# Refining a minibinder against a bacterial glutaredoxin-like protein

A tyrosine on one helix of a bacterial glutaredoxin-like domain protein offers its broad ring to anything that docks beside it. This protein is our target, and a 70-residue minibinder is modelled against that surface. All structures and binding effects here come from computation, not experiment.

Target sequence: MYIDDQLKEELQKVLSVLTKDVKIVFFTQELECQYCRETKGILTELADINDRLHLEVKNFVNDKADAEKYGVDKIPATVLLDENGKDYGIRYYGIPSGYEFASLLEDIKMLGTGVTGLPQEIEEEVKKIDKPVHMQVFVTPTCPYCPQAVITAHKFAYLNDNIKSDMVEATEFPHLSQKYNVRGVPRTVINESAFLEGAAPEQTVLEKVKEALNTIIV

Starting binder: DDDDLEGNGFLYIMFDTFVRPMARAGLSREEVEEEVREFARVMFGLFDEDFTDRFFDRFFDEFDRFFDDR

In silico complex, binder last:
Amino acid sequence: MYIDDQLKEELQKVLSVLTKDVKIVFFTQELECQYCRETKGILTELADINDRLHLEVKNFVNDKADAEKYGVDKIPATVLLDENGKDYGIRYYGIPSGYEFASLLEDIKMLGTGVTGLPQEIEEEVKKIDKPVHMQVFVTPTCPYCPQAVITAHKFAYLNDNIKSDMVEATEFPHLSQKYNVRGVPRTVINESAFLEGAAPEQTVLEKVKEALNTIIV
Amino acid sequence: DDDDLEGNGFLYIMFDTFVRPMARAGLSREEVEEEVREFARVMFGLFDEDFTDRFFDRFFDEFDRFFDDR
Repeated sequence: MYIDDQLKEELQKVLSVLTKDVKIVFFTQELECQYCRETKGILTELADINDRLHLEVKNFVNDKADAEKYGVDKIPATVLLDENGKDYGIRYYGIPSGYEFASLLEDIKMLGTGVTGLPQEIEEEVKKIDKPVHMQVFVTPTCPYCPQAVITAHKFAYLNDNIKSDMVEATEFPHLSQKYNVRGVPRTVINESAFLEGAAPEQTVLEKVKEALNTIIV
Repeated sequence: DDDDLEGNGFLYIMFDTFVRPMARAGLSREEVEEEVREFARVMFGLFDEDFTDRFFDRFFDEFDRFFDDR
């Protein structure tokens, strides 16, 4: 058991704002996955707390067609969907522990209410993006500024079907952390071509996205 | 026995993903404690104060065991 009765009671209060169902698809494997068991346990128990949360657990190997459908190529992987099963491209790769548990709760609230909290001007600009964007926000659980970066990237994905945004727990995916030269967190990688170090205001993140779309990668 | 571990899983995940990395990075017991208390201040914004106190009492029991090399 990961969520005792006392924590469950507090999470019931936090999630009481949901007016729409939220669907979670979790990809896991029984062997050779550092935090798959723990993440599955947390998500299973979280879904039991509120009738609007629904969890579907998939095996990364046996459910390959579903993994391909959602573009899941590493585990543990958490896919967040709205009440209709719409995939906005909101992903967690690795365990959402420490400060990132707050990120997970904020994303669930966004999907369950339809509210991003972004300034309207920024929402309008994000909606105009008409080219593919892939945002990877590298984090660790101990990073107090990482949730801001993750949540901003996930809000952009929520607003525009061209945008996919991943939280990546840097220590669980050392090859990716090395590939993108992650030496501090948060570090946001956009379309392999632009990088943002640290947490930044939403406008700054938007400007970096636009920069990435104008950069040619060889 | 799983009943003896009921409700402890979230605490042990935080230990493995929060305390252990900071200790490996060379932070002293006091420095790690301060970071955990800063994290608890964030949690107070989400949760009841009495719950938060009990959660971190158990957390600091494991914390003491870790630093005492038990």

The tyrosine is the target's Tyr99, initially flanked by binder residues Phe18, Phe39 and Val42. Nearby, the binder's Phe10, Phe47 and Phe51 gather around the target's Leu7, and its backbone hydrogen-bonds to the target's N-terminus.

Each round mutates the baseline, meaning the best design so far, and is compared with it.

## Round 1: E6A and R58K

The binder's Glu6, in the opening loop, has no lasting target contact, while Arg58 on helix 3 grazes the target's Asp4. With both mutated, predicted binding is unchanged, and the baseline stands. Neither new residue holds on to the target, suggesting that the light touch on Asp4 contributes little here.

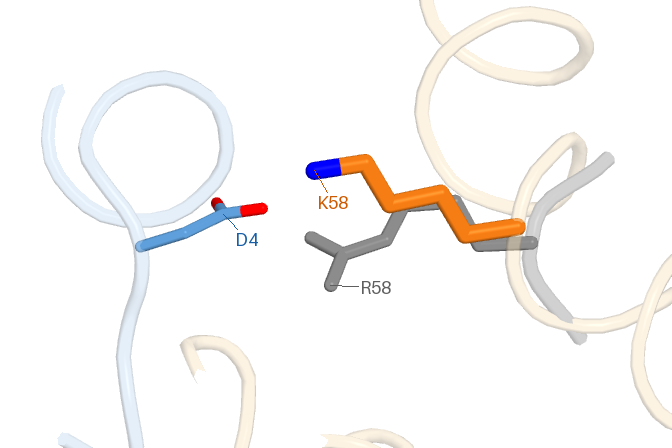
R58K beside the target's Asp4, with the old side chain gray, the new one orange and target residues blue, as in every close-up. Dashes in these pictures mark polar contacts in a single prediction; the text counts only contacts that most of the models share.

## Round 2: V42Y

Val42, on binder helix 2, rests against the target's Tyr99. With tyrosine in its place, predicted affinity rises sharply, and V42Y enters the baseline.

The new ring keeps the Tyr99 contact and also reaches the target's Ala102. Elsewhere, the binder's Met14 and Met22 settle against target residues Gly98 and Thr142, respectively. The larger side chain probably covers nonpolar surface that valine is too short to reach.

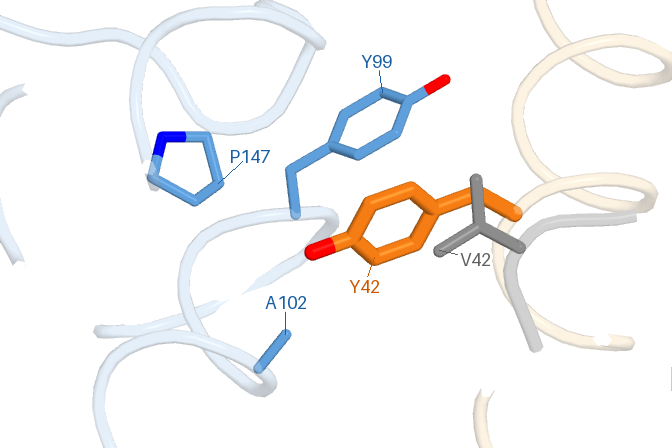
V42Y with the target's Tyr99, Ala102 and Pro147.

## Round 3: R37S

The binder's Arg37 lies on helix 2 without engaging the target. Shortening it to serine is predicted to be harmless but no help, so it is not kept. Serine makes no contact either.

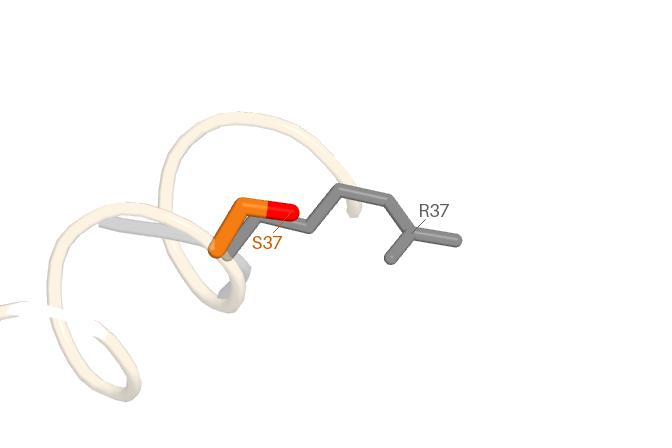
R37S, with no target residue near enough to draw.

## Round 4: E38R

Next along the binder helix, Glu38 only brushes the target's Tyr99. Reversing its charge is predicted to improve binding, and E38R is carried forward.

Arginine lies against Pro144 in a target loop. Its long hydrocarbon stem suits a proline ring, so reach may matter as much as charge.

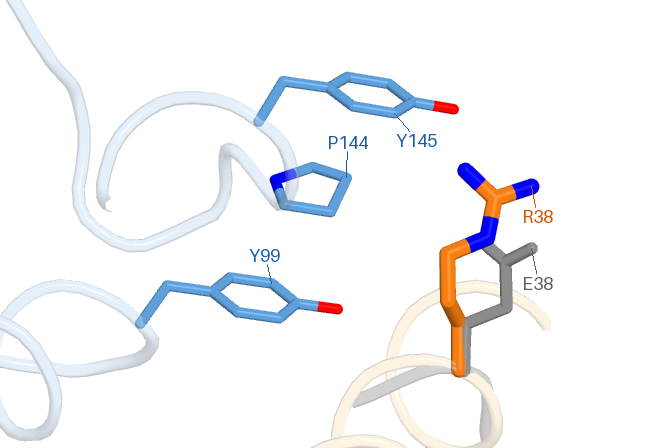
E38R with the target's Tyr99, Pro144 and Tyr145.

## Round 5: F39L

Phe39 on binder helix 2 covers the target's Gly98 and Tyr99 and shares a backbone hydrogen bond with the latter. Predicted affinity falls with leucine, and the mutation is dropped.

Leucine preserves both interactions with Tyr99 but leaves Gly98. Having no side chain, glycine exposes a flat patch that an aromatic ring may fit better than a branched group.

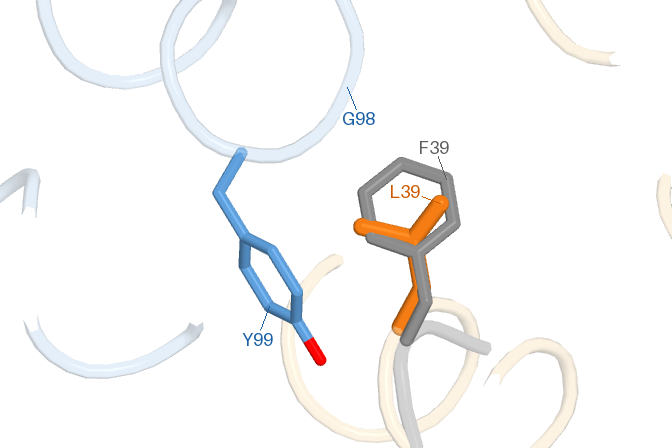
F39L with the target's Gly98 and Tyr99.

## Round 6: E6R

The binder's Glu6, which has no stable partner on the target, now becomes arginine. Predicted binding stays level, as does the baseline. Arginine finds no partner either, so charge seems unimportant at this loop position.

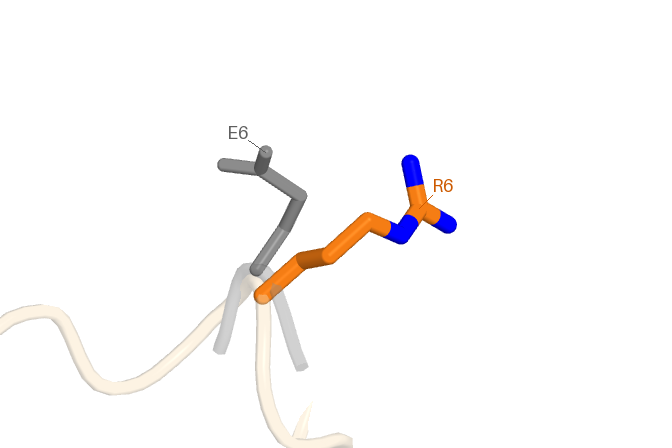
E6R, with no target residue in drawing range.

## Round 7: E33R

Glu33 on binder helix 2 sits clear of the target. This charge reversal is predicted to be neutral and is set aside. Arginine also stays clear, and the binder's Met14 slips off the target's Gly98 at no evident cost.

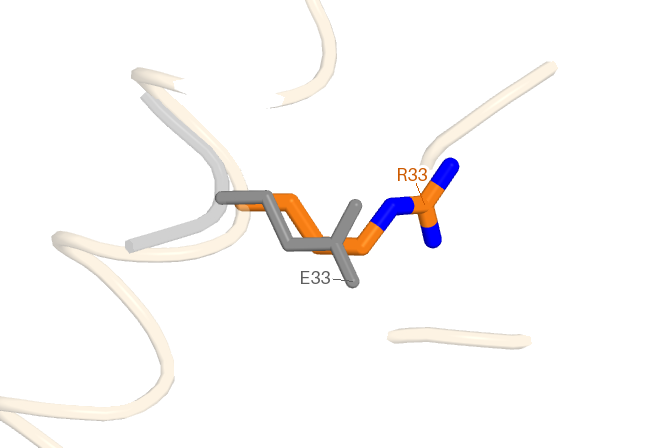
E33R, too far from the target for any of its residues to appear.

## Round 8: R54F

Arg54 on binder helix 3 lightly touches the target's Gln6. Phenylalanine here is predicted to impair binding, so arginine stays.

The ring does pack against Gln6, a reminder that closer contact need not be favorable. The contacts do not explain the loss, although a hydrophobic ring may be a poor match for this polar edge.

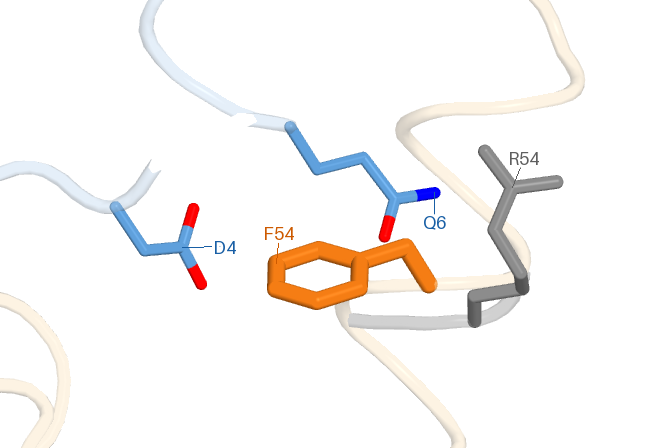
R54F with the target's Asp4 and Gln6.

## Round 9: M22L and L46V

Met22 on binder helix 1 leans on the target's Thr142, and Leu46 on helix 2 skims its Val14 and Ala102. Together the mutations are predicted to be helpful, and both join the baseline.

Leu22 still meets Thr142. Val46 keeps the light contacts and also grazes the target's Leu105, while the binder's Met14 leaves Gly98. The more compact side chains may seat the helices better, but neither mutation can be credited alone.

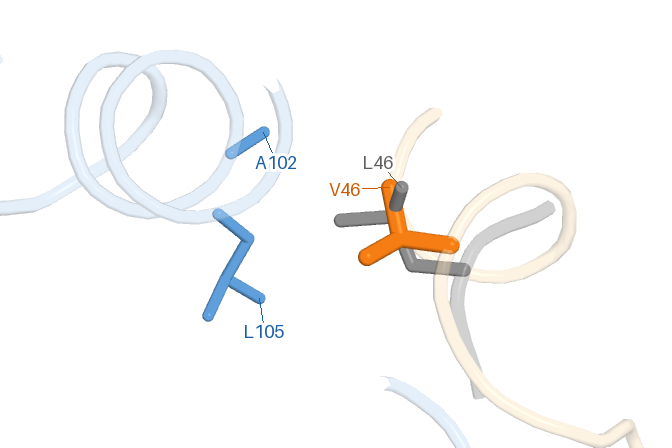
L46V with the target's Ala102 and Leu105.

## Round 10: F39L

Leucine is tried again, on the updated baseline, where the binder's Phe39 still packs against the target's Gly98 and Tyr99 and forms its backbone hydrogen bond. Predicted binding is greatly reduced, and phenylalanine remains.

This time leucine touches both residues, but the hydrogen bond is gone and the binder shifts. Its Arg38 leaves the target's Pro144, and its Phe47 leaves Leu7 and Leu11. New contacts from the binder's Met43 and Phe44 do not compensate. Touching Gly98 is evidently not enough, and the ring's shape may help hold the binder in position.

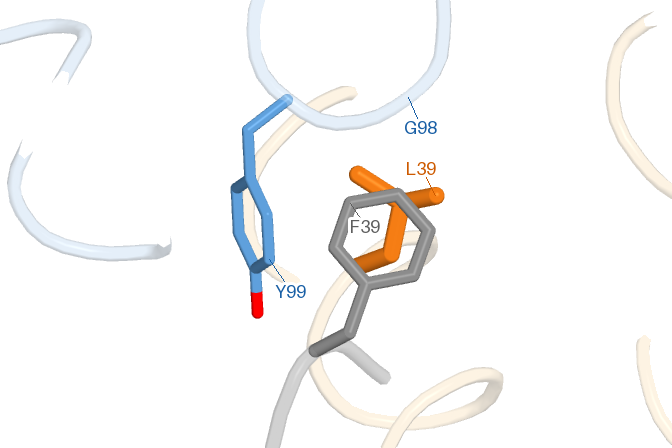
F39L on the updated baseline, with the target's Gly98 and Tyr99.

## Round 11: F10M

Phe10 on binder helix 1 nestles against the target's Leu7 and Phe101, and its backbone hydrogen-bonds to that of Tyr2. Methionine leaves predicted affinity about where it was and is not adopted.

All of these interactions survive, though the binder's Thr17 stops packing against the target's Ser97. A flexible hydrophobic chain apparently serves as well as a ring here.

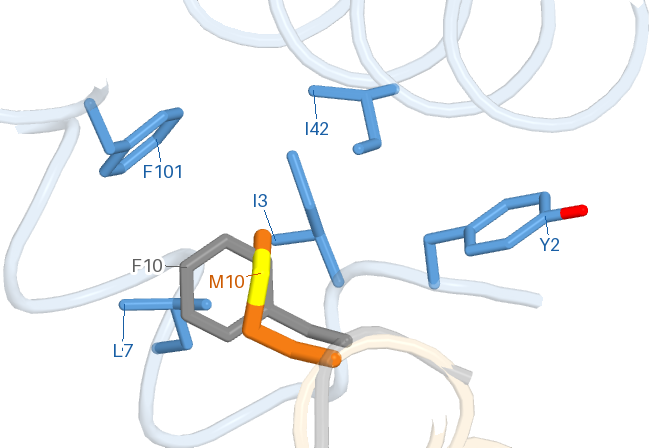
F10M among the target's Tyr2, Ile3, Leu7, Ile42 and Phe101.

## Round 12: F47Y

Phe47, in the loop after binder helix 2, sits among the target's Leu7, Glu10, Leu11, Val14 and Leu105. Adding a hydroxyl is predicted to be very harmful, and the mutation is discarded.

Tyrosine has no stable hold on the target, and the binder's Asp48 loses its backbone hydrogen bond to Glu10. The binder's Met43 and Phe44 pick up contacts instead. This largely hydrophobic pocket probably lacks room or a hydrogen-bond partner for the hydroxyl.

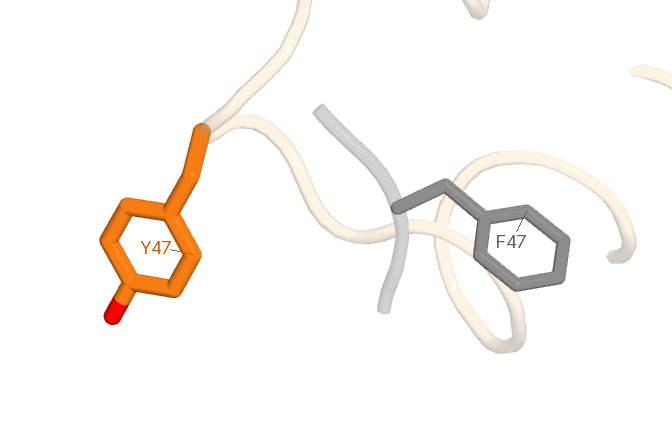
F47Y with the old binder overlaid on the new pose, and no target residue near enough to draw.

## Round 13: M14L and F67W

Neither Met14 on binder helix 1 nor Phe67 on helix 3 maintains a target contact in the current baseline. Predicted affinity rises when both are replaced, and the pair is kept.

Leu14 just reaches the target's Gly98, and Trp67 stays away from the target. So small a change in contacts hardly explains the gain. Packing within the binder might contribute, but the two effects cannot be separated.

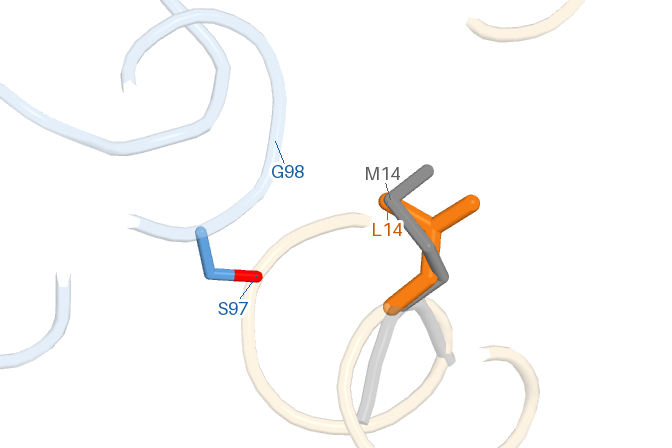
M14L with the target's Ser97 and Gly98.

## Round 14: L11Q and E30R

The binder's Leu11 on helix 1 and Glu30 on helix 2 both lie outside the interface. The pair makes no appreciable difference to predicted binding and is left behind. The replacements do not engage the target either.

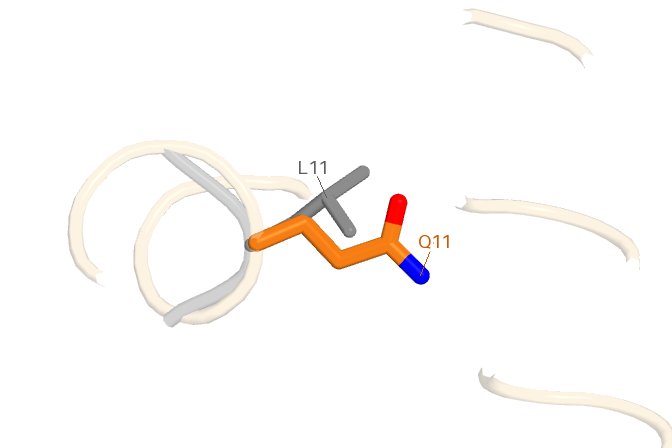
L11Q, with no target residue close enough to show.

## Round 15: F39E

The binder's Phe39, packed on the target's Gly98 and Tyr99 with a backbone hydrogen bond to the latter, now becomes glutamate. Predicted affinity falls steeply, so the baseline holds.

Glutamate touches and hydrogen-bonds to Tyr99 but abandons Gly98. The binder's Arg38 also loses a hydrogen bond that it makes to the target's Tyr145 in the baseline. As with leucine, the missing ring is a likely cause, and partly burying a charge may add to the cost.

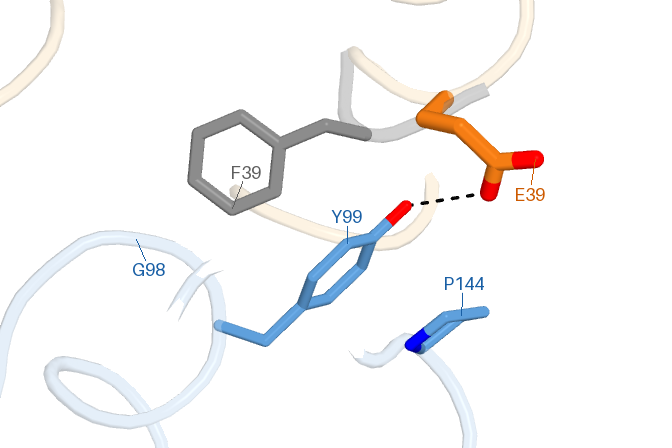
F39E with the target's Gly98, Tyr99 and Pro144.

## Round 16: T52V

Thr52 on binder helix 3 has no persistent target contact. Valine is predicted to be harmless, without a gain that would change the baseline. It is similar in size and likewise stays off the target.

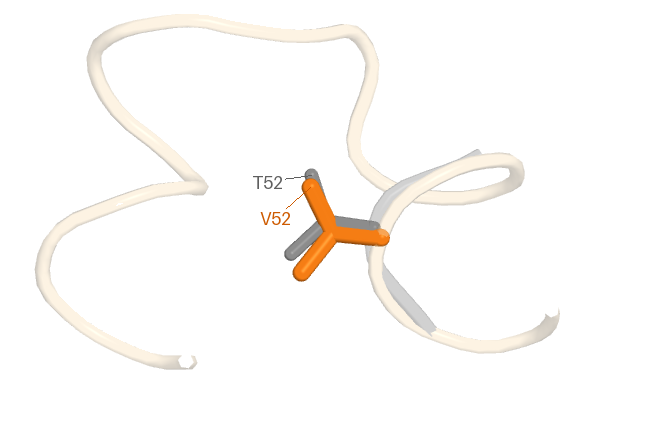
T52V, with no target residue within drawing distance.

## What this target wants

The best design is the one from round 13, carrying M14L, M22L, E38R, V42Y, L46V and F67W. Its modelled interface is confident, and its predicted binding is far better than at the start.

Final binder: DDDDLEGNGFLYILFDTFVRPLARAGLSREEVEEEVRRFARYMFGVFDEDFTDRFFDRFFDEFDRFWDDR

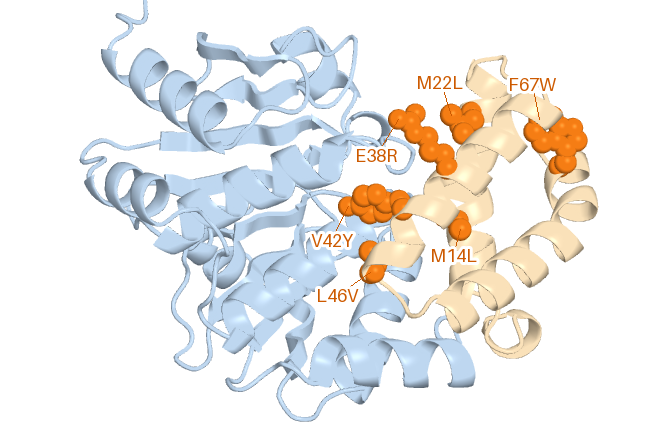
The final complex, with the target pale blue, the binder pale orange and side chains that differ from the start shown as orange spheres.

Around the target's Tyr99, the predictions favor aromatic rings: phenylalanine at binder position 39, over Gly98, and tyrosine at 42, which finally reaches both Ala102 and Pro147. Arginine at binder position 38 extends this patch to the target's Pro144 and Tyr145.

At the hydrophobic patch around the target's Leu7, they favor phenylalanine at binder position 47, while position 10 accepts phenylalanine or methionine. The binder's Leu14, Leu22, Val46 and Trp67 are supported only as the pairs in which they were tried.

Other modelled contacts were never tested by mutation. The binder's Ile13, Thr17, Phe18 and Phe51 all pack against the target, and its Gly9 pairs with the backbone of the target's Met1.

The predictions argue against leucine or glutamate at binder position 39, tyrosine at 47 and phenylalanine at 54. Changing charge away from the interface brings no predicted benefit.